# A nanobody interface on a DUF7660 family protein

The starting design was a 123-residue nanobody set against a DUF7660 family protein from Pelagicoccus sp. SDUM812003, possibly just one domain of that protein. All structures and binding outcomes here were computed, and none was measured.

Target sequence: MTTEHIQSKDDLVAHLGMIRSDFEKNGSNWENESLPNYLEAFQAFLEATESYYKNRKENIDEVNTWRVIADCFSAARIYE

Starting nanobody: QVQLQESGGGLVQPGGSLRLSCAASGDDFDLYFMGWYRQAPGHQRELVAVKLAEGISRYTESVKGRFTISRDNARKMVYLQMNSLKPEDTAVYYCNAVNALSVLSRPEEYEYWGQGTQVTVSS

A model of the two together, with the target as the first chain:
Amino acid sequence: MTTEHIQSKDDLVAHLGMIRSDFEKNGSNWENESLPNYLEAFQAFLEATESYYKNRKENIDEVNTWRVIADCFSAARIYE
Amino acid sequence: QVQLQESGGGLVQPGGSLRLSCAASGDDFDLYFMGWYRQAPGHQRELVAVKLAEGISRYTESVKGRFTISRDNARKMVYLQMNSLKPEDTAVYYCNAVNALSVLSRPEEYEYWGQGTQVTVSS
Repeated sequence: MTTEHIQSKDDLVAHLGMIRSDFEKNGSNWENESLPNYLEAFQAFLEATESYYKNRKENIDEVNTWRVIADCFSAARIYE
Repeated sequence: QVQLQESGGGLVQPGGSLRLSCAASGDDFDLYFMGWYRQAPGHQRELVAVKLAEGISRYTESVKGRFTISRDNARKMVYLQMNSLKPEDTAVYYCNAVNALSVLSRPEEYEYWGQGTQVTVSS
């Protein structure tokens, strides 16, 4: 439903392009605009991914790793 | 918020073609995955096609080679070209938009649906 369509390396590459475009257009809406803050948020969300997917009735062992990484990049914009 | 309106459905003979259109309104159209789903009576709504990015499309197996999804970001339009139609393609077809960056968002804030357009392939 949400990011479940992200299944491959090429999908992740395209996703990063979308994130870059979002920063260029809407970067002032990002909670984590600086690189240090963004990396901290990425780290924190990555640590939380098992719980995140479990709350959505998904087992992280069955979630595509490219999708997990894409979700981390997206979450890092606003996670805290 | 995004509003979606489908058009182009109708009655067609087996082997025929239709082109569905979806007009979107709202900001940041280029940040959405755009897709087509369908629902036949008594069945769950199923994915037909999704356009993840320029050059990246996915299709359910039963429509590969027959259907083509495309989008025009400047006009905020999404299309589904449906060729070689079969009676089993009969369904209501829904346009769908999902904010590709929507992790941590509530569903009502990241996913939008049209009202649907009927496609009927008569045997």

Residues are numbered sequentially along each chain, without an antibody numbering scheme.

In CDR1, binder D30 formed a salt bridge with target K25, L31 lay against target M18 and D22, and F33 against target H5, I6 and M18. Framework L47 joined CDR2 residues V50 and L52 around target H5, while binder I56 rested on target D10 and binder R58 paired with target D11. CDR3 reached from the target's N-terminus to its C-terminal end, where binder V103 and L104 sat among mostly helical residues.

Each candidate was built on the best design so far, called the template, and compared with it.

## Contacts from target D11 to K25

With F33Y in the binder, affinity for the target was predicted to rise. The CDR1 phenylalanine had packed against target H5, I6 and M18. Tyrosine gave up H5, kept I6 and M18, and added a hydrogen bond to target H15. The hydroxyl probably helped by supplying a polar partner for the histidine while the ring went on covering hydrophobic surface. This candidate became the template.

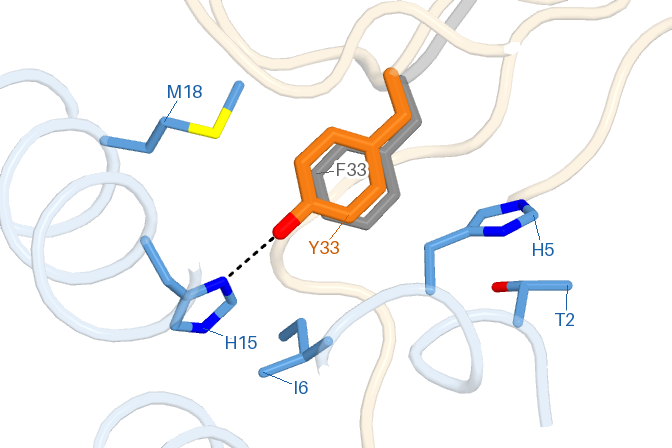
Close-up of F33Y with target H5, I6, H15 and M18, showing the old side chain in gray, the new one in orange and target residues in blue. Dashes in these pictures mark polar contacts in a single prediction; some don't hold up in repeat predictions, and the text doesn't count them.

R58N, computed against the template, came out negative for binding. The CDR2 arginine had formed a salt bridge with target D11, and the asparagine variant could not be placed with confidence. Asparagine is shorter and uncharged, so losing that ion pair was a plausible cause. R58 stayed.

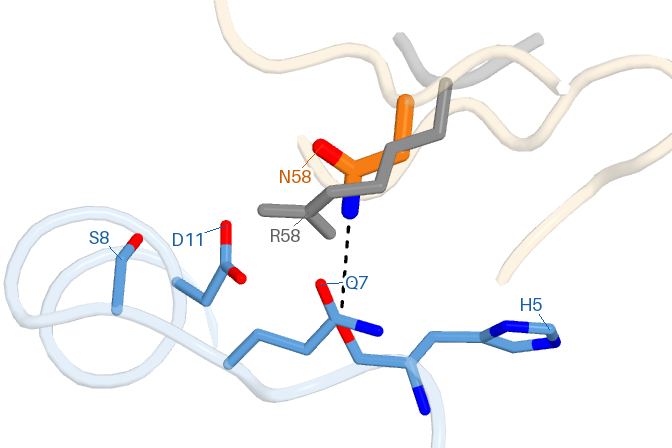
Close-up of R58N with target H5, Q7, S8 and D11.

The D30W variant seemed, in the model, to bind about as strongly as the template. In CDR1, aspartate's salt bridge with target K25 gave way to tryptophan lying across target S21, D22 and K25. The broader surface contact may have made up for the missing charge. The swap was not kept.

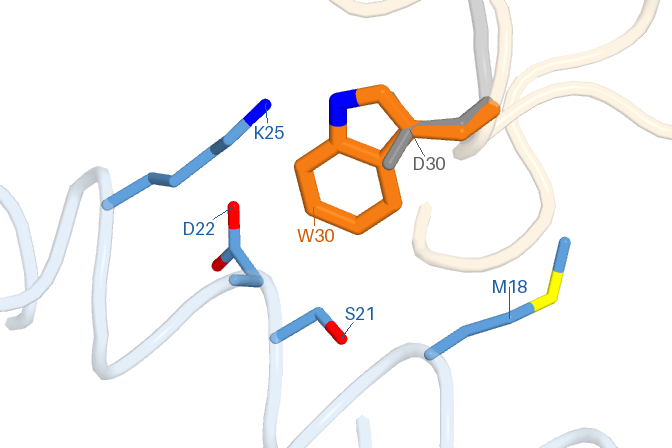
Close-up of D30W with target M18, S21, D22 and K25.

According to the prediction, L101T made the binder worse at holding the target. This CDR3 leucine had nestled against target I19, D22 and R77, with a backbone hydrogen bond to R77. The threonine variant had no reliable binding pose. A short, polar side chain probably could not fill the same space, and leucine was retained.

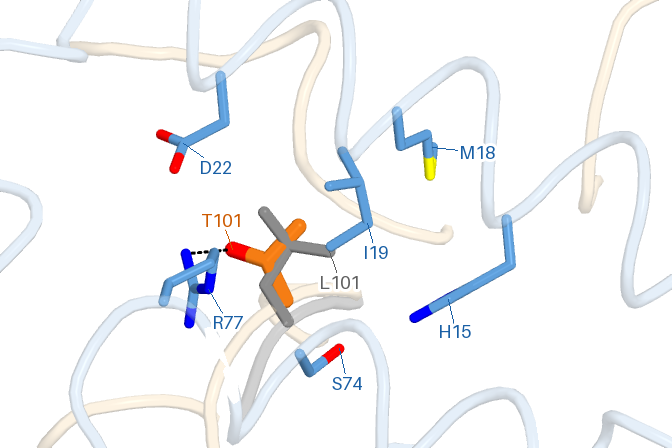
Close-up of L101T with target M18, I19, D22 and R77.

Next came D30N, and the resulting binder was predicted to be about as tight as the template. Asparagine lost the salt bridge to target K25 and only grazed target M18 and S21. Together with the tryptophan result, this suggested that aspartate's ion pair contributed little in this template. D30 remained.

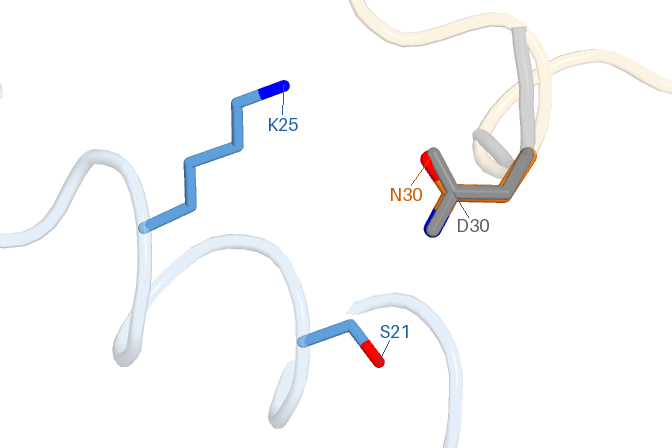
Close-up of D30N with target S21 and K25.

## CDR2 and the neighbouring loops

Against the target, the modelled L52D/E111K form performed far worse than the template. Binder L52 in CDR2 had packed against target H5 and D11, whereas E111 in CDR3 had no consistent contact in this template. The pair left no trustworthy pose. Putting aspartate beside target D11 could both remove hydrophobic packing and bring like charges together, although the charge reversal at 111 may also have mattered. Both swaps were dropped.

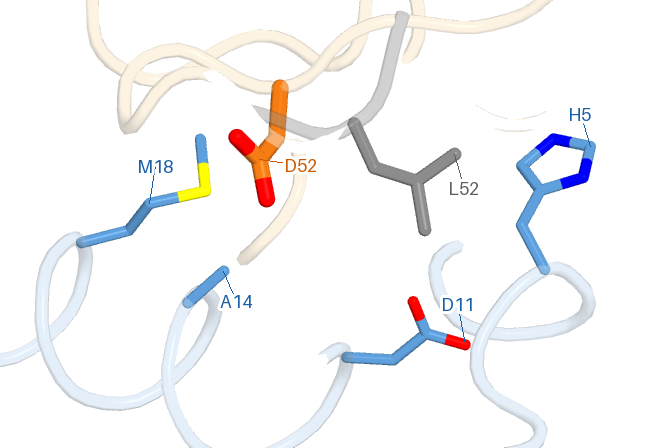
Close-up of L52D with target H5, D11, A14 and M18.

With L31M, predicted affinity held steady. Methionine lay against target M18 and D22, just as the CDR1 leucine had. A more flexible hydrophobic side chain of similar size apparently offered nothing extra, so the template was unchanged.

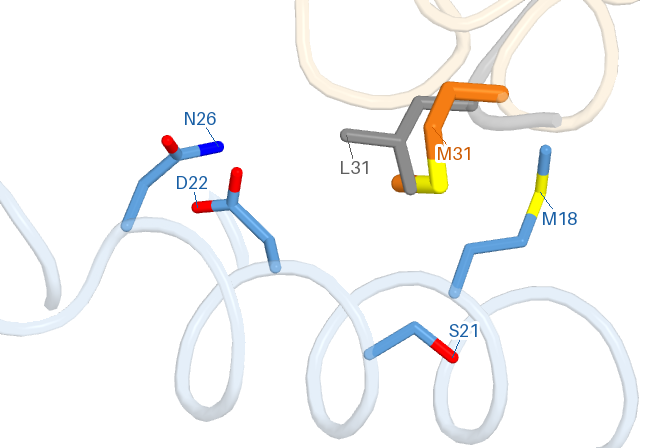
Close-up of L31M with target M18, S21, D22 and N26.

The computed outcome for I56M/L104I was negative for binding. Methionine at CDR2 position 56 kept target D10 and reached D11 as well. In CDR3, L104 had packed against target F45, Y52, A75, I78 and Y79, with a backbone hydrogen bond to Y52. Isoleucine kept only A75, I78 and Y79.

Binder S102 gained a backbone hydrogen bond to target T2, and V103 gained them to target Y52 and R56, while binder L31 lost target M18. Isoleucine branches closer to the backbone than leucine and may have fitted the aromatic pocket less well, but the swaps were not tested separately. Neither was kept.

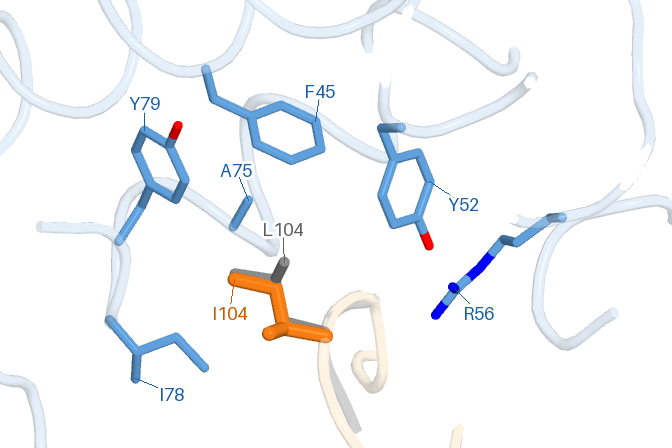
Close-up of L104I with target F45, Y52, A75, I78 and Y79.

It appeared from the prediction that Y32K/Y33V/L52W bound less strongly than the template. Binder Y32 had only brushed target M18, Y33 had packed on target I6 and M18 and hydrogen-bonded to H15, and L52 had rested on target H5 and D11. The variant's position on the target was uncertain. Valine removed the ring and hydroxyl, tryptophan may have crowded the CDR2 contact, and lysine added a charge. Their effects could not be separated, and all were discarded.

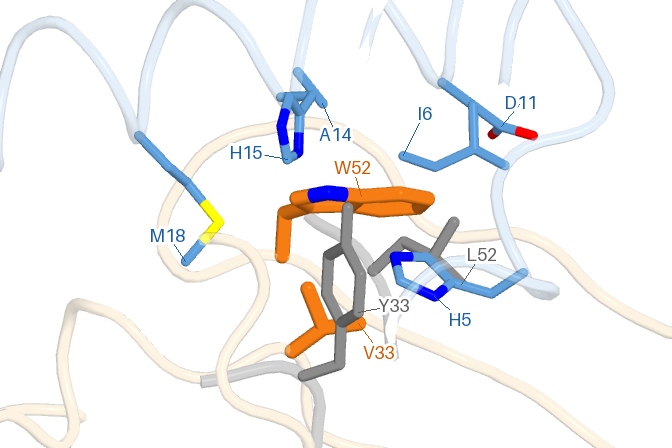
Close-up of L52W and Y33V with target H5, I6, D11, H15 and M18.

## CDR3 and the patch around target M18

A100L was predicted to make the binder worse at holding the target. Alanine and leucine both touched target M18 from CDR3, so the added bulk found no new partner. Elsewhere, binder D28 gained a hydrogen bond to target N26, and binder Y37 and V98 met target M1. These gains did not explain the decline, though the larger side chain may have shifted the fit. Alanine stayed.

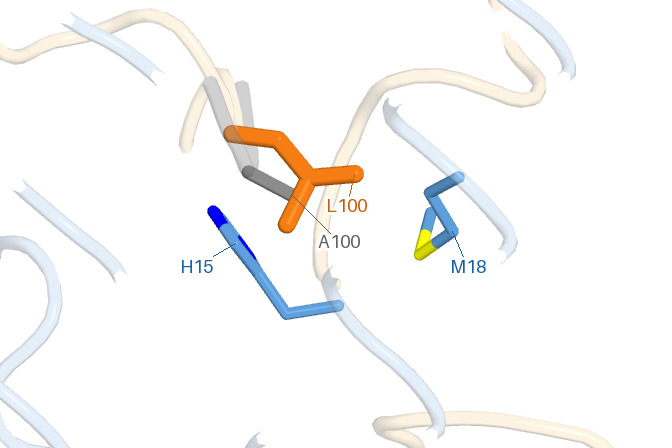
Close-up of A100L with target H15 and M18.

The next candidate, L31Y, was a tighter binder than the template by computation. Leucine had packed against target M18 and D22. Tyrosine gave up M18, kept D22 and hydrogen-bonded to that residue's backbone. Binder V103 gained a backbone hydrogen bond to target Y52, while binder Y33 lost target I6 and A100 lost target M18. Since methionine had brought no gain, the flat ring, its hydroxyl or both probably suited this partly polar helix surface. Y31 was carried forward.

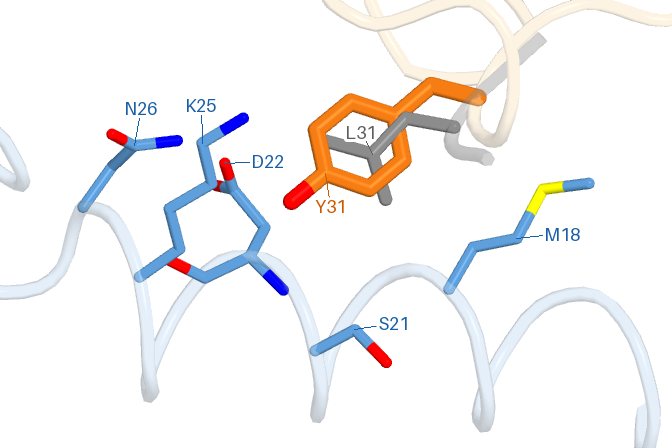
Close-up of L31Y with target M18, S21, D22 and K25.

The N99F form was predicted to perform worse than the template. The CDR3 asparagine had only skimmed target T2, and phenylalanine found no lasting contact. Binder A100 regained target M18, L101 gained packing on target R77, and the backbone hydrogen bond to target Y52 passed from V103 to L104. Binder Y110 lost target M1. These shifts offered no clear explanation, though the ring may have disturbed the loop's shape. The swap was set aside.

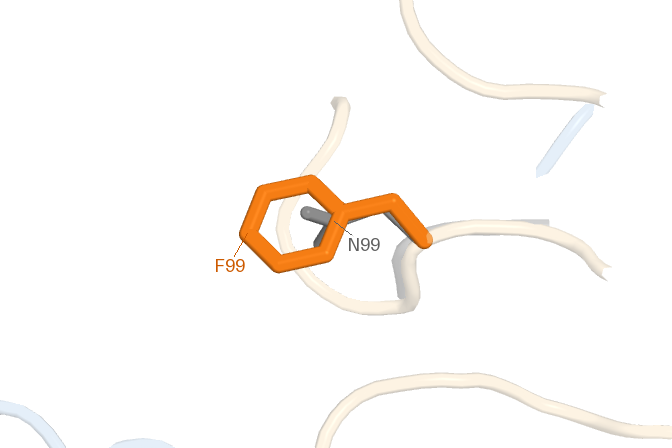
Close-up of N99F, with no target residue near enough to be drawn.

When the binder carried I56T/L104E, its expected affinity fell. Binder I56 had packed against target D10 and D11, but threonine scarcely reached D11. Glutamate at 104 lost leucine's packing with target F45, Y52, A75, I78 and Y79, leaving a backbone hydrogen bond to target R56. Binder V103 also lost its contacts with target Y52 and D71, although S102 gained a backbone hydrogen bond to target T2.

A carboxylate is costly to bury in a hydrophobic pocket, which made L104E a likely contributor, but the thinner CDR2 contact could have shared the blame. The template kept both original residues.

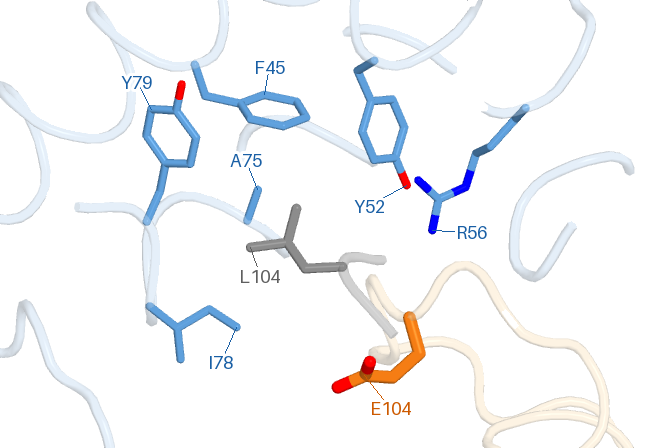
Close-up of L104E with target F45, Y52, R56, A75, I78 and Y79.

## The rim of the interface

Computed against the template, D30E was positive for binding. With Y31 now beside it, binder D30 no longer paired with target K25 and made only glancing contact with target M18. Glutamate restored the salt bridge, and Y31 gained packing on target S21. Given that removing aspartate's charge had earlier made little difference, the benefit probably depended on glutamate's longer reach and the local fit of this loop. E30 joined the template.

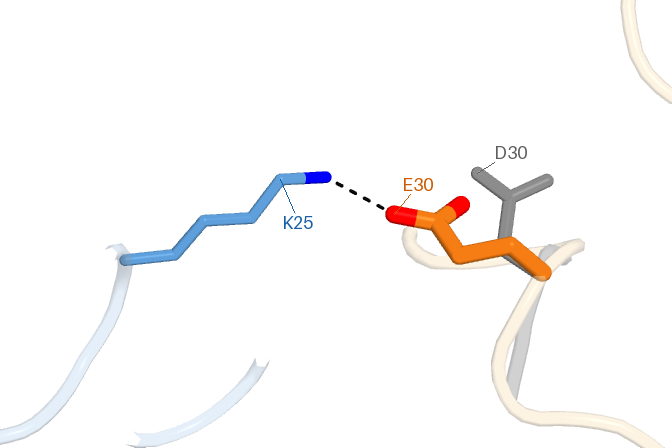
Close-up of D30E with target K25.

The N99K/S102A/S105A variant seemed, by prediction, to bind more strongly than the template. These CDR3 positions were marginal contacts before and after: 99 and 102 brushed target T2, and 105 brushed target R56. A102 also came just within reach of target R77.

The larger changes lay elsewhere. Binder Y33 added packing on target H15, framework Y37 hydrogen-bonded to target H5, and A100 formed a backbone hydrogen bond to target T2. Binder Y31 lost its hydrogen bond to the target D22 backbone, and V103 lost packing on target Y52. The swaps may have reseated the loop, but none could be credited alone. All were carried forward.

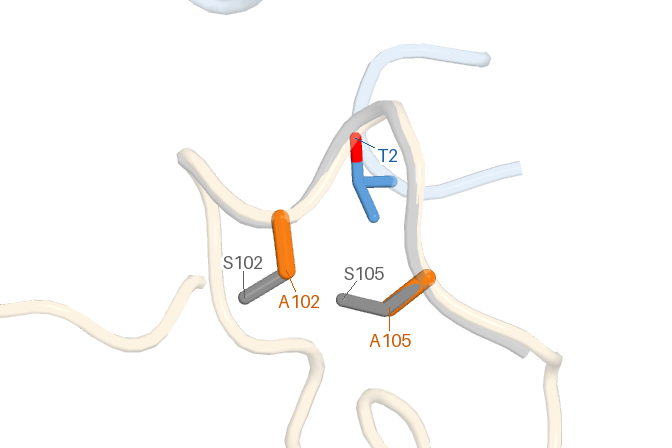
Close-up of S102A and S105A with target T2.

According to the model, Y31F/E109D made the binder better at holding the target. In this template, Y31 had packed against target M18, S21 and D22 and hydrogen-bonded to the backbone of S21. Phenylalanine gave up that bond, kept the packing and extended it to target K25. CDR3 position 109 had no stable contact as either acid. The hydroxyl thus looked dispensable and the ring useful, although an indirect effect of E109D could not be excluded. Both swaps were kept.

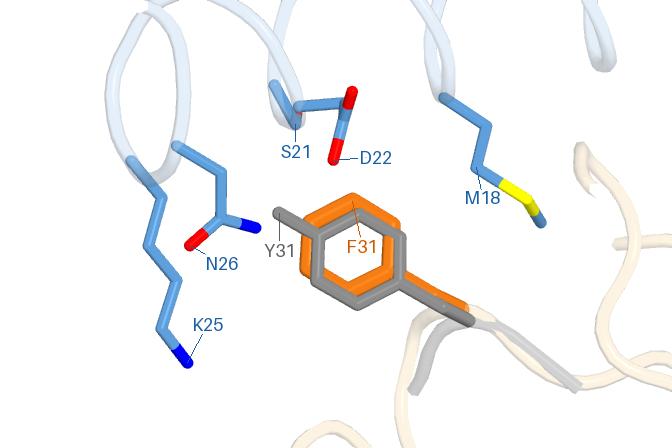
Close-up of Y31F with target M18, S21, D22 and K25.

With S57A under evaluation, the binder was computed to be about as tight as the template. Neither serine nor alanine at this CDR2 position held a contact with the target, consistent with the hydroxyl having little role in binding. Serine was retained.

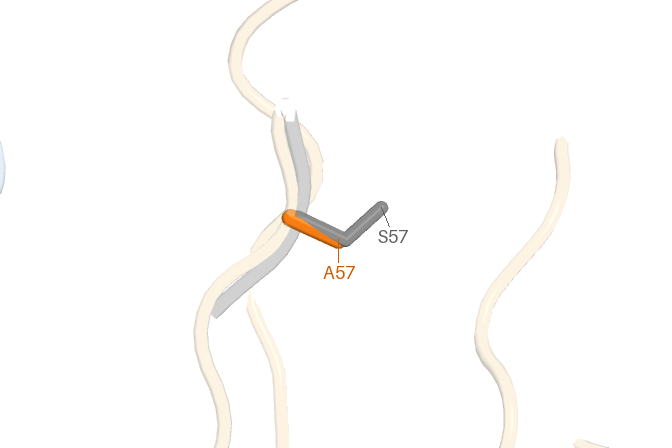
Close-up of S57A, with no target residue near enough to be drawn.

## The whole interface

The best design carried D30E/L31F/F33Y/N99K/S102A/S105A/E109D. Its predicted binding was far better than that of the starting design, and its interface was modelled with confidence.

Final nanobody: QVQLQESGGGLVQPGGSLRLSCAASGDDFEFYYMGWYRQAPGHQRELVAVKLAEGISRYTESVKGRFTISRDNARKMVYLQMNSLKPEDTAVYYCNAVKALAVLARPEDYEYWGQGTQVTVSS

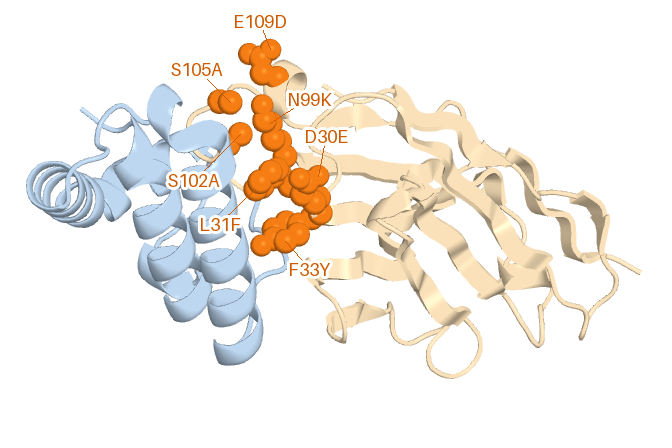
The whole final complex, with the target in pale blue, the binder in pale orange and side chains that differ from the start as orange spheres.

The predictions favored aromatic side chains in CDR1: phenylalanine at 31 across target M18, S21, D22 and K25, and tyrosine at 33 to cover M18 and hydrogen-bond to H15. They favored glutamate at 30, which joined binder D28 in pairing with target K25, and arginine at 58 opposite target D11.

The preferred designs also kept their aliphatic contacts. Binder L47, V50 and L52 surrounded target H5, and I56 covered target D10 and D11. In CDR3, a small A100 sat against target M18, L101 lay between target I19 and R77, and L104 filled the pocket of target F45, Y52, A75, I78 and Y79, with V103 alongside.

The predictions argued against short polar replacements at binder positions 58 and 101, leucine at 100 and phenylalanine at 99. They also disfavored an acid or a bulky ring at 52, and an acid or isoleucine at 104, although that evidence came only from combined swaps.